# Mutating a nanobody against the ribosome assembly protein YhbY

The starting design was a 123-residue nanobody (VHH) modelled against YhbY, an RNA-binding ribosome assembly protein from Spirochaetota. The target sequence may represent just one domain.

Target: METLKASDKKKLKQISHGMQPVIMLGKNGLTDALIKALKIELENHEVVKVRFQKFQDEKNDMIEGLASMTESTIIKIIGNVAVLYKKSSDPEKNIL

Starting nanobody: QVQLVESGGGLAKPGGSLRLSCVATGTIFLIVPRGWYRQAPGKDRELVAEISIRGRTKYADSVKGRFTISRDDAKNAVYLQMSDLKSEDTAVYYCNIKALTRVGGTYRLGDYWGQGTRVTVSS

Backbone model:
Amino acid sequence: METLKASDKKKLKQISHGMQPVIMLGKNGLTDALIKALKIELENHEVVKVRFQKFQDEKNDMIEGLASMTESTIIKIIGNVAVLYKKSSDPEKNIL
Amino acid sequence: QVQLVESGGGLAKPGGSLRLSCVATGTIFLIVPRGWYRQAPGKDRELVAEISIRGRTKYADSVKGRFTISRDDAKNAVYLQMSDLKSEDTAVYYCNIKALTRVGGTYRLGDYWGQGTRVTVSS
């Protein structure tokens, strides 16, 4: 569980620019299926945007929970979108 | 169902110390933040100290350097070590946690409060 350097965070923020959210937290809330999907996306793409379609008032606490459950790092939160990063176990997918 | 058990309040003299404890029990998957709030008579409830899931702490300016928040994740506990107590610290102190509980494949974020423990600082 490696702490990201400032230069790495800047690179990840730049990479995330223009990406579309692929994980949506909607009316069904924080489900096992959502967490499983997020883990798969993190393993395949390392940087994933999560959009909060519901639960905006609880967003910051839920994002902290999501990061903990997926062992990912919160790169930034802008409006209702969180950017998460986790290093893939597949070296061919590593972006840093 | 989550329950909070608070302890450690009471009467203290100025300059004295007390340690507040709060233990959460029940079906808890993950506690996100934990904190202590206080409410003096006729005043609004205010944050005293908070510790995040990552261990980052926040303190009210009025208690910085005198109070220390800590936690024990194995016991689902949060503590407030109060030192150099002043009469202005007299209040009811409330434990607060926000916790995820798992119900039927869904994680629900709940906001849980203790019943409060009285701290009185007087000579």

Residues are numbered sequentially along each chain, not by an antibody scheme. All structures and binding outcomes here came from computation, and none from measurement.

The nanobody lay against a target helix carrying Asp61, Glu64, Ser68 and Met69. Its CDR1 touched target Asp61 and Met69, while CDR2 reached Glu64 and Ser68. CDR3 formed salt bridges to target Asp61 and Asp32, packed on Glu58, and made backbone hydrogen bonds along the stretch from Leu30 to Asp32.

Mutations always refer to the nanobody. Each mutant was built on, and compared with, the baseline, meaning the best design up to that point.

## p.Ile53Thr and p.Leu100Gln

This pair was predicted to impair binding severely. Ile53 in CDR2 had rested on target Ser68, and Leu100 in CDR3 on target Leu30. The mutant could not be placed with confidence. Both replacements were more polar, so weaker hydrophobic packing was a plausible cause, though neither was tested alone.

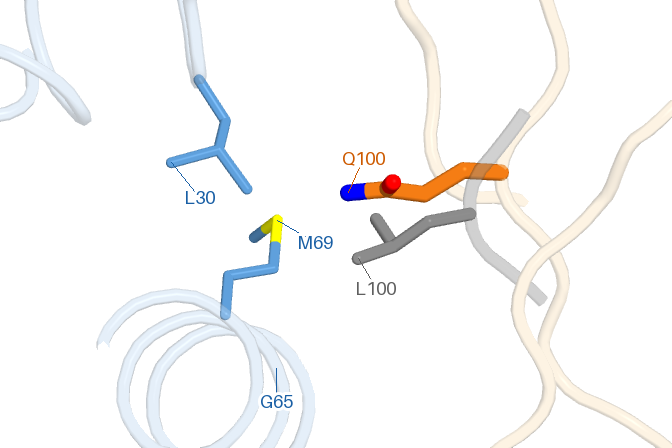
p.Leu100Gln laid onto the earlier pose near target Leu30, Gly65 and Met69, with the old side chain gray, the new one orange and target residues blue. The close-ups each come from a single predicted structure, whose polar contacts are dashed; the text counts only contacts that most of the models share.

## p.Arg54Trp and p.Leu109Tyr

These mutations brought a large predicted loss. Arg54 in CDR2 had formed a salt bridge with target Glu64, and Leu109 in CDR3 had packed against target Glu58. No reliable pose emerged. Either aromatic ring might have been too bulky for its site.

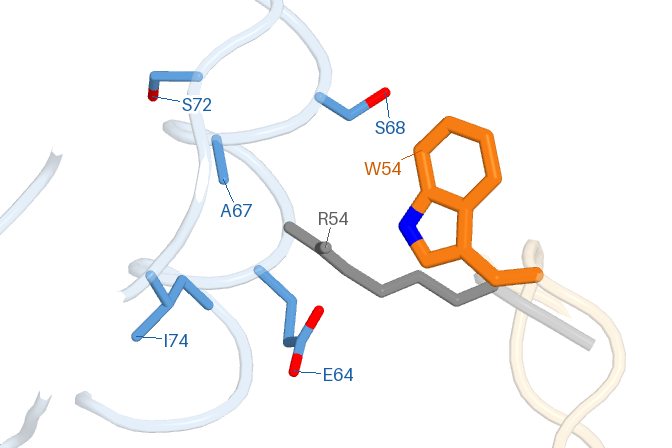
p.Arg54Trp laid onto the earlier pose beside target Glu64, Ser68 and Ile74.

## p.Lys98Arg

This mutant was inferior by the score. Lys98 in CDR3 had paired with target Asp61, and although arginine kept the charge, the binding mode became uncertain. Its broad, flat guanidinium group may have fitted less well than lysine's compact amine.

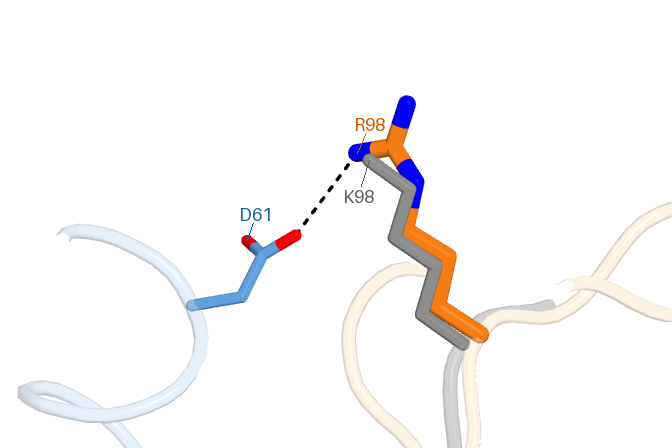
p.Lys98Arg next to target Asp61.

## p.Leu30Gln

Glutamine here was expected to hurt. The nanobody's Leu30, in CDR1, had only grazed target Gly65, Ser68 and Met69, yet the mutant had no dependable pose. Such light contacts did not readily explain the loss. The leucine may have sheltered the interface edge or supported its own loop.

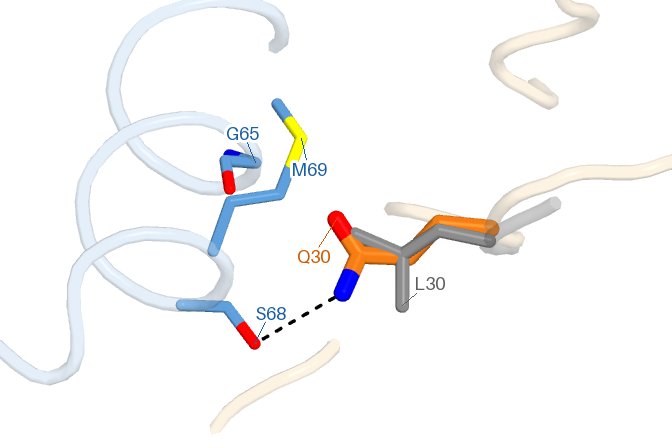
p.Leu30Gln near target Gly65, Ser68 and Met69.

## p.Leu30Glu, p.Arg54Gly and p.Tyr107Leu

The triple mutant was predicted to be highly damaging. Tyr107 in CDR3 had packed on target Leu30, Thr31, Asp32, Ile35 and Met69, hydrogen-bonding to Asp32 and, backbone to backbone, to Leu30. Its ring was removed along with the bridge from Arg54 to target Glu64, while CDR1 gained an acid near an already acidic surface. Any of these could have left the pose unresolved.

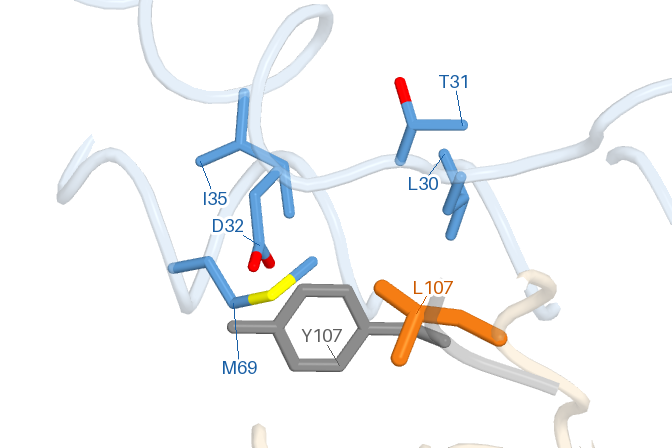
p.Tyr107Leu among target Leu30, Thr31, Asp32, Ile35 and Met69.

## p.Leu109Phe

Phenylalanine was predicted to impair binding. Leu109 had lain against target Glu58, and its replacement gave no trustworthy placement. Together with the earlier tyrosine mutant, this suggested that a rigid ring suited the site less well than a branched aliphatic chain.

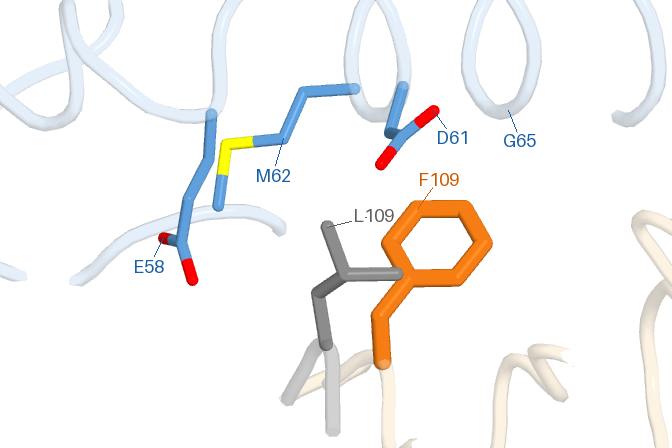
p.Leu109Phe beside target Glu58, Asp61 and Met62.

## p.Val32Leu

This mutation gave a predicted gain and entered the baseline. Val32 in CDR1 had packed on target Asp61, whereas leucine reached Glu64 as well. Acidic side chains have carbon stems that a hydrophobic neighbour can lean on, and the extra reach probably exploited that. Tyr107 lost its contact with target Ile35 without cancelling the gain.

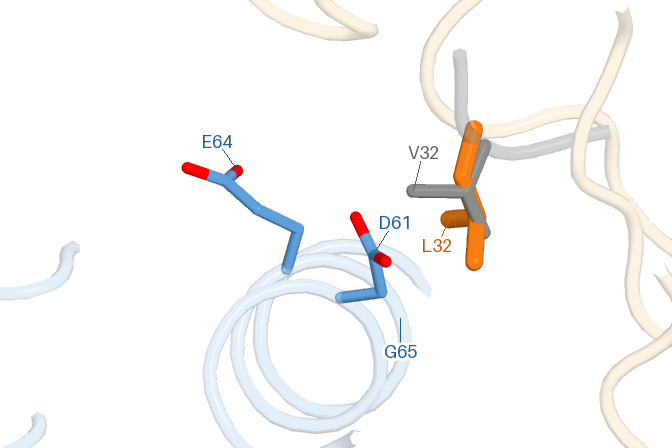
p.Val32Leu against target Asp61, Glu64 and Gly65.

## p.Leu30Thr, p.Tyr107Arg and p.Leu109Gly

This combination was far inferior by the score. In the baseline, Leu109 touched target Glu58, Asp61 and Met62, packing that glycine could not supply. Arginine replaced the Tyr107 ring, and threonine shortened the nanobody's Leu30. With no credible pose and so much changed, the loss could not be apportioned.

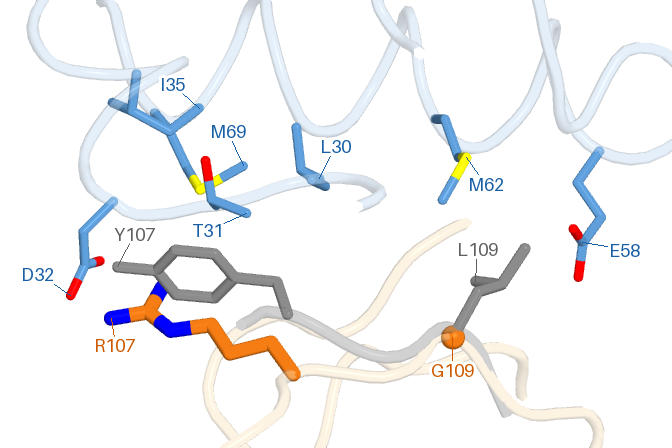
p.Tyr107Arg and p.Leu109Gly laid onto the earlier pose near target Leu30, Asp32, Glu58 and Met62.

## p.Tyr107Glu

On its own, this mutation produced a large predicted loss. The tyrosine had covered target Leu30, Thr31, Asp32 and Met69, and without it the complex could not be modelled confidently. Glutamate probably both gave up that broad packing and repelled target Asp32.

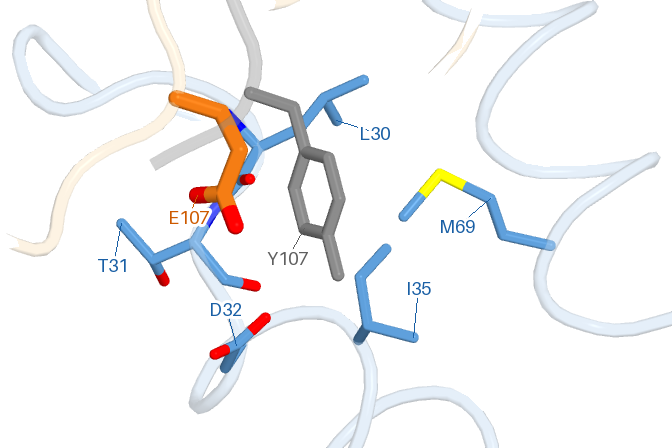
p.Tyr107Glu facing target Leu30, Thr31, Asp32 and Met69.

## p.Arg54Leu

Leucine was predicted to improve binding, and it joined p.Val32Leu in the baseline. Arg54 had bridged to target Glu64 and hydrogen-bonded to the backbone of target Ser72. Leucine instead packed on target Glu64 and Ser68.

Nearby, Ser52 gained a hydrogen bond to target Glu64, Ile53 packed on target Ser68, and the nanobody's Leu30 settled on target Met69. Packing was lost between Leu32 and target Glu64, Leu100 and target Leu30, and Tyr107 and target Met69.

The salt bridge was therefore dispensable in the model. A medium-sized hydrophobic residue may have seated CDR2 better, which would also fit the losses in mutants containing tryptophan or glycine here.

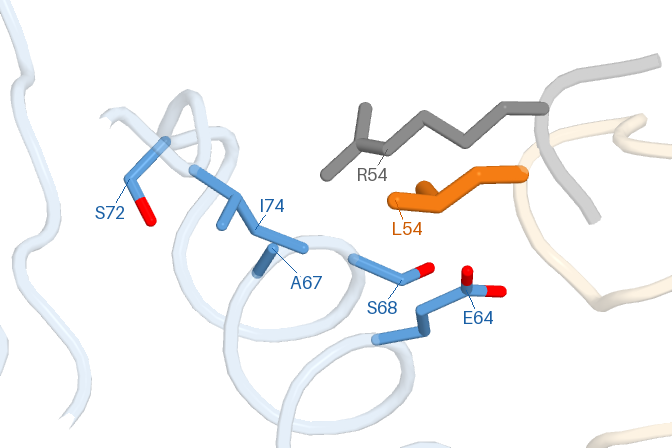
p.Arg54Leu beside target Glu64, Ser68 and Ser72.

## p.Arg102Leu and p.Tyr107Met

These mutations were expected to hurt badly. Arg102 in CDR3 had formed a salt bridge with target Asp32, the residue to which Tyr107 also hydrogen-bonded. Neither replacement could reproduce those polar side-chain interactions, which may explain why no convincing pose remained.

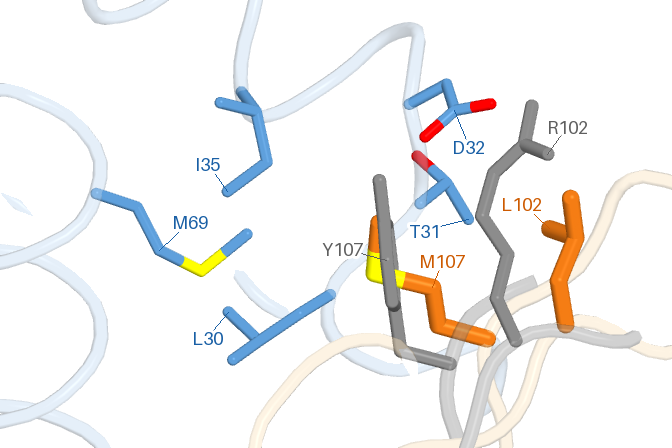
p.Tyr107Met and p.Arg102Leu around target Leu30, Thr31 and Asp32.

## p.Phe29Trp and p.Arg102Tyr

This pair was predicted to be strongly damaging. Phe29 in CDR1 had packed on target Met69, and the mutant's orientation was left uncertain. Tryptophan may have crowded that contact, or the loss of the positive charge opposite target Asp32 may have been responsible.

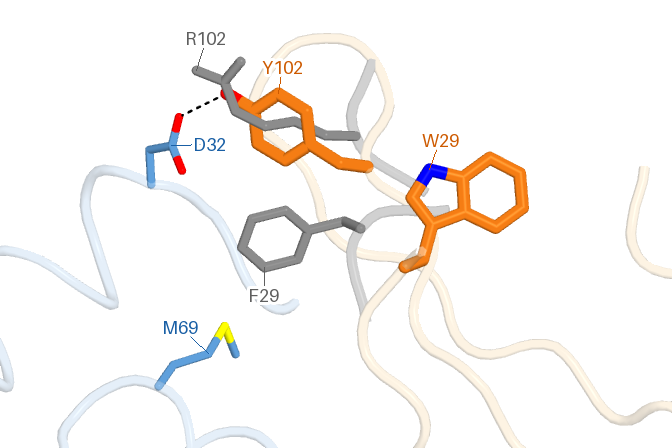
p.Arg102Tyr and p.Phe29Trp with target Asp32 and Met69.

## p.Ser52Pro, p.Ile53Phe and p.Tyr107Lys

The score placed this mutant far below the baseline. Ser52 had hydrogen-bonded to target Glu64, and Ile53 had packed on target Glu64 and Ser68. Proline removed the hydroxyl and constrained the backbone, phenylalanine added bulk, and lysine took away the ring at 107. No firm pose was available to separate these effects.

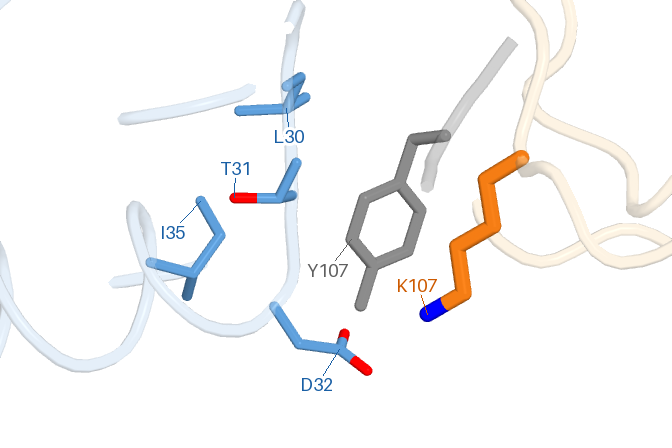
p.Tyr107Lys laid onto the earlier pose near target Leu30, Thr31 and Asp32.

## p.Leu100Pro

Proline caused a large predicted loss. Leu100 had only brushed target Leu30, Met62 and Met69 in this baseline, so lost packing seemed insufficient to explain the absence of a reliable pose. Proline lacks a backbone NH and restricts the chain's angles, and it may have distorted CDR3.

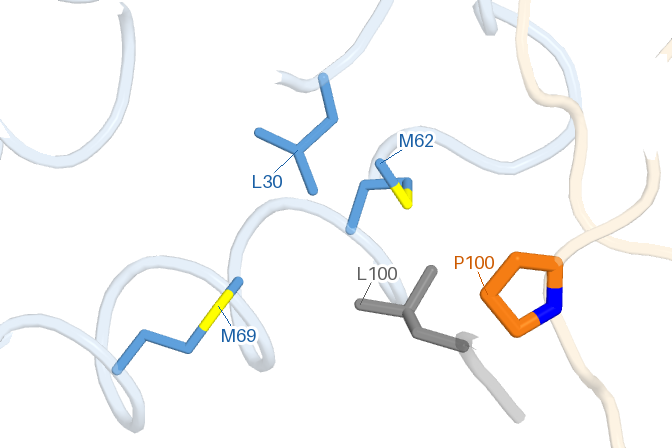
p.Leu100Pro laid onto the earlier pose near target Leu30, Met62 and Met69.

## p.Tyr107Arg and p.Leu109Gly

Together these were predicted to impair binding greatly. Tyr107 had lain along target Leu30 to Asp32, and Leu109 against target Glu58. As in the earlier mutant carrying both changes, no pose could be trusted, this time with the nanobody's Leu30 intact. A positive charge near target Asp32 apparently did not make up for the lost packing.

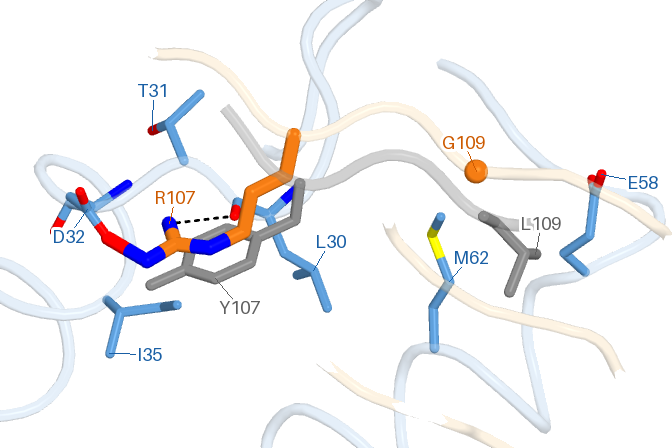
p.Tyr107Arg and p.Leu109Gly near target Leu30, Asp32, Glu58 and Met62.

## p.Leu100Phe and p.Tyr107Phe

This mutant was inferior by the score. It did retain a defined pose, with Phe100 packing on target Leu30, Met62, Gly65 and Met69. Phe107 kept the backbone bond to target Leu30 and extended its packing to target Ile35 and Met69, but lost the hydrogen bond to target Asp32.

Elsewhere, Pro33 came away from target Asp61, Ser52 from target Glu64, and Ile53 from target Ser68. The added CDR3 packing may have come at the expense of the other loops, although the missing hydroxyl could also have mattered.

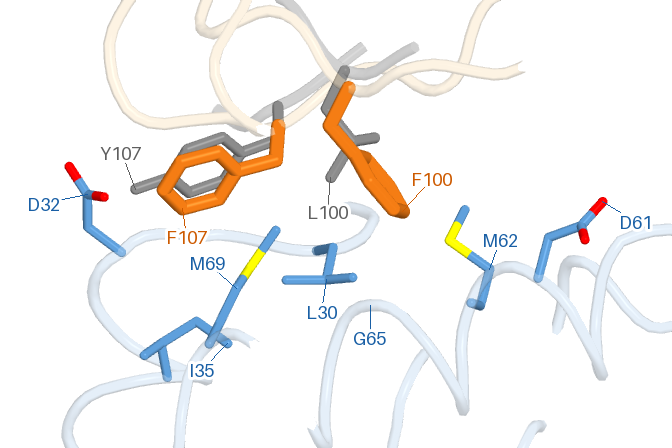
p.Tyr107Phe and p.Leu100Phe among target Leu30, Asp32, Ile35, Met62 and Met69.

## p.Ile53Leu and p.Gly105Ser

This pair was predicted to be advantageous and was carried forward. Leu53 preserved the packing on target Glu64 and Ser68, and the backbones of both Leu53 and Leu54 now hydrogen-bonded to Glu64. In CDR3, Ser105 kept glycine's backbone bond to target Asp32 and added packing against it.

Leu100 regained target Leu30 and Tyr107 regained target Met69, while the nanobody's Leu30 left target Met69 and Leu54 left target Ser68. Removing isoleucine's branch next to the backbone may have let CDR2 settle around the glutamate, but neither mutation could be credited alone.

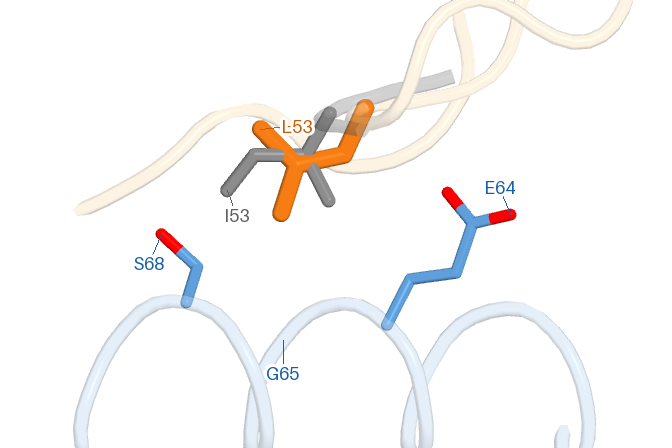
p.Ile53Leu beside target Glu64, Gly65 and Ser68.

## p.Pro33Arg, p.Arg102Lys and p.Asp111Lys

The triple mutant was superior by the score and became the baseline. In CDR1, Arg33 kept proline's packing on target Asp61 and added a salt bridge. Lys102 preserved the bridge to target Asp32. Asp111 in CDR3 had made no stable target contact, whereas Lys111 paired with target Glu58. Lys98 also packed on target Asp61 and recovered its bridge there.

Better charge matching with the acidic surface was the likely explanation, though the individual contributions were not isolated.

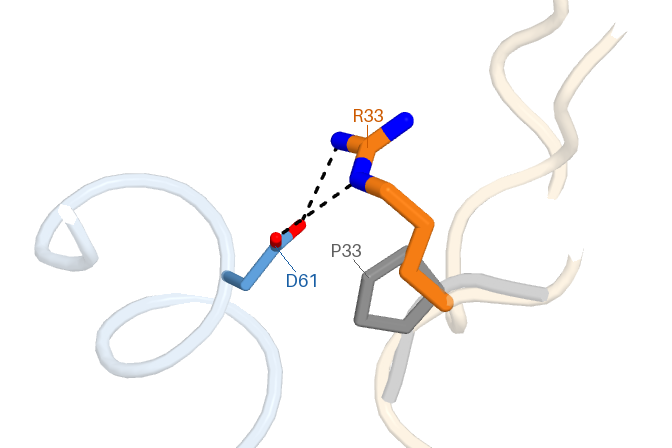
p.Pro33Arg next to target Asp61.

## The resulting design

The best design overall carried p.Val32Leu, p.Pro33Arg, p.Ile53Leu, p.Arg54Leu, p.Arg102Lys, p.Gly105Ser and p.Asp111Lys. It was far superior to the start by the score, and its interface was predicted with confidence.

Final nanobody: QVQLVESGGGLAKPGGSLRLSCVATGTIFLILRRGWYRQAPGKDRELVAEISLLGRTKYADSVKGRFTISRDDAKNAVYLQMSDLKSEDTAVYYCNIKALTKVGSTYRLGKYWGQGTRVTVSS

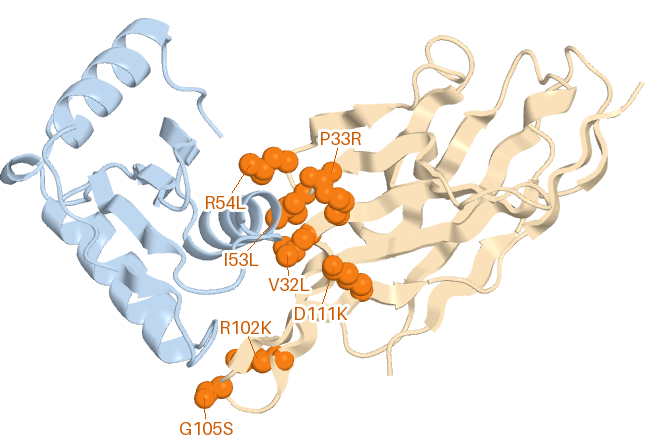
The whole final complex, with the target pale blue, the nanobody pale orange and side chains that differ from the start shown as orange spheres.

## What the predictions favored against YhbY

The predictions favored positive side chains facing the target's acids. In the final model, Arg33 and Lys98 paired with target Asp61, Lys98 and Lys111 with target Glu58, Lys102 with target Asp32, and Arg56 with target Glu64. Shape mattered too, since lysine outscored arginine at 98.

Along the target helix, they favored leucine at nanobody positions 32, 53 and 54, with Phe29 resting on target Met69. Target Glu64 was well served by leucine packing and by hydrogen bonds from Ser52 and the CDR2 backbone, even without a salt bridge from position 54.

At target Leu30 to Asp32, they favored Tyr107, with its ring, hydroxyl and backbone bond, flanked by Leu100 and Ser105. Every mutant that replaced this tyrosine scored lower, and only the one with phenylalanine kept a defined pose, although just glutamate was tested alone. Leucine also remained the preferred residue at 109, against target Glu58 and Met62.

The clearest changes to avoid, by these predictions, were an acid at 107, proline at 100, phenylalanine at 109, arginine at 98 and glutamine at the nanobody's position 30. Evidence against uncharged residues at 102, glycine at 109 and aromatic rings at 53 or 54 was weaker, because it came only from combined mutations.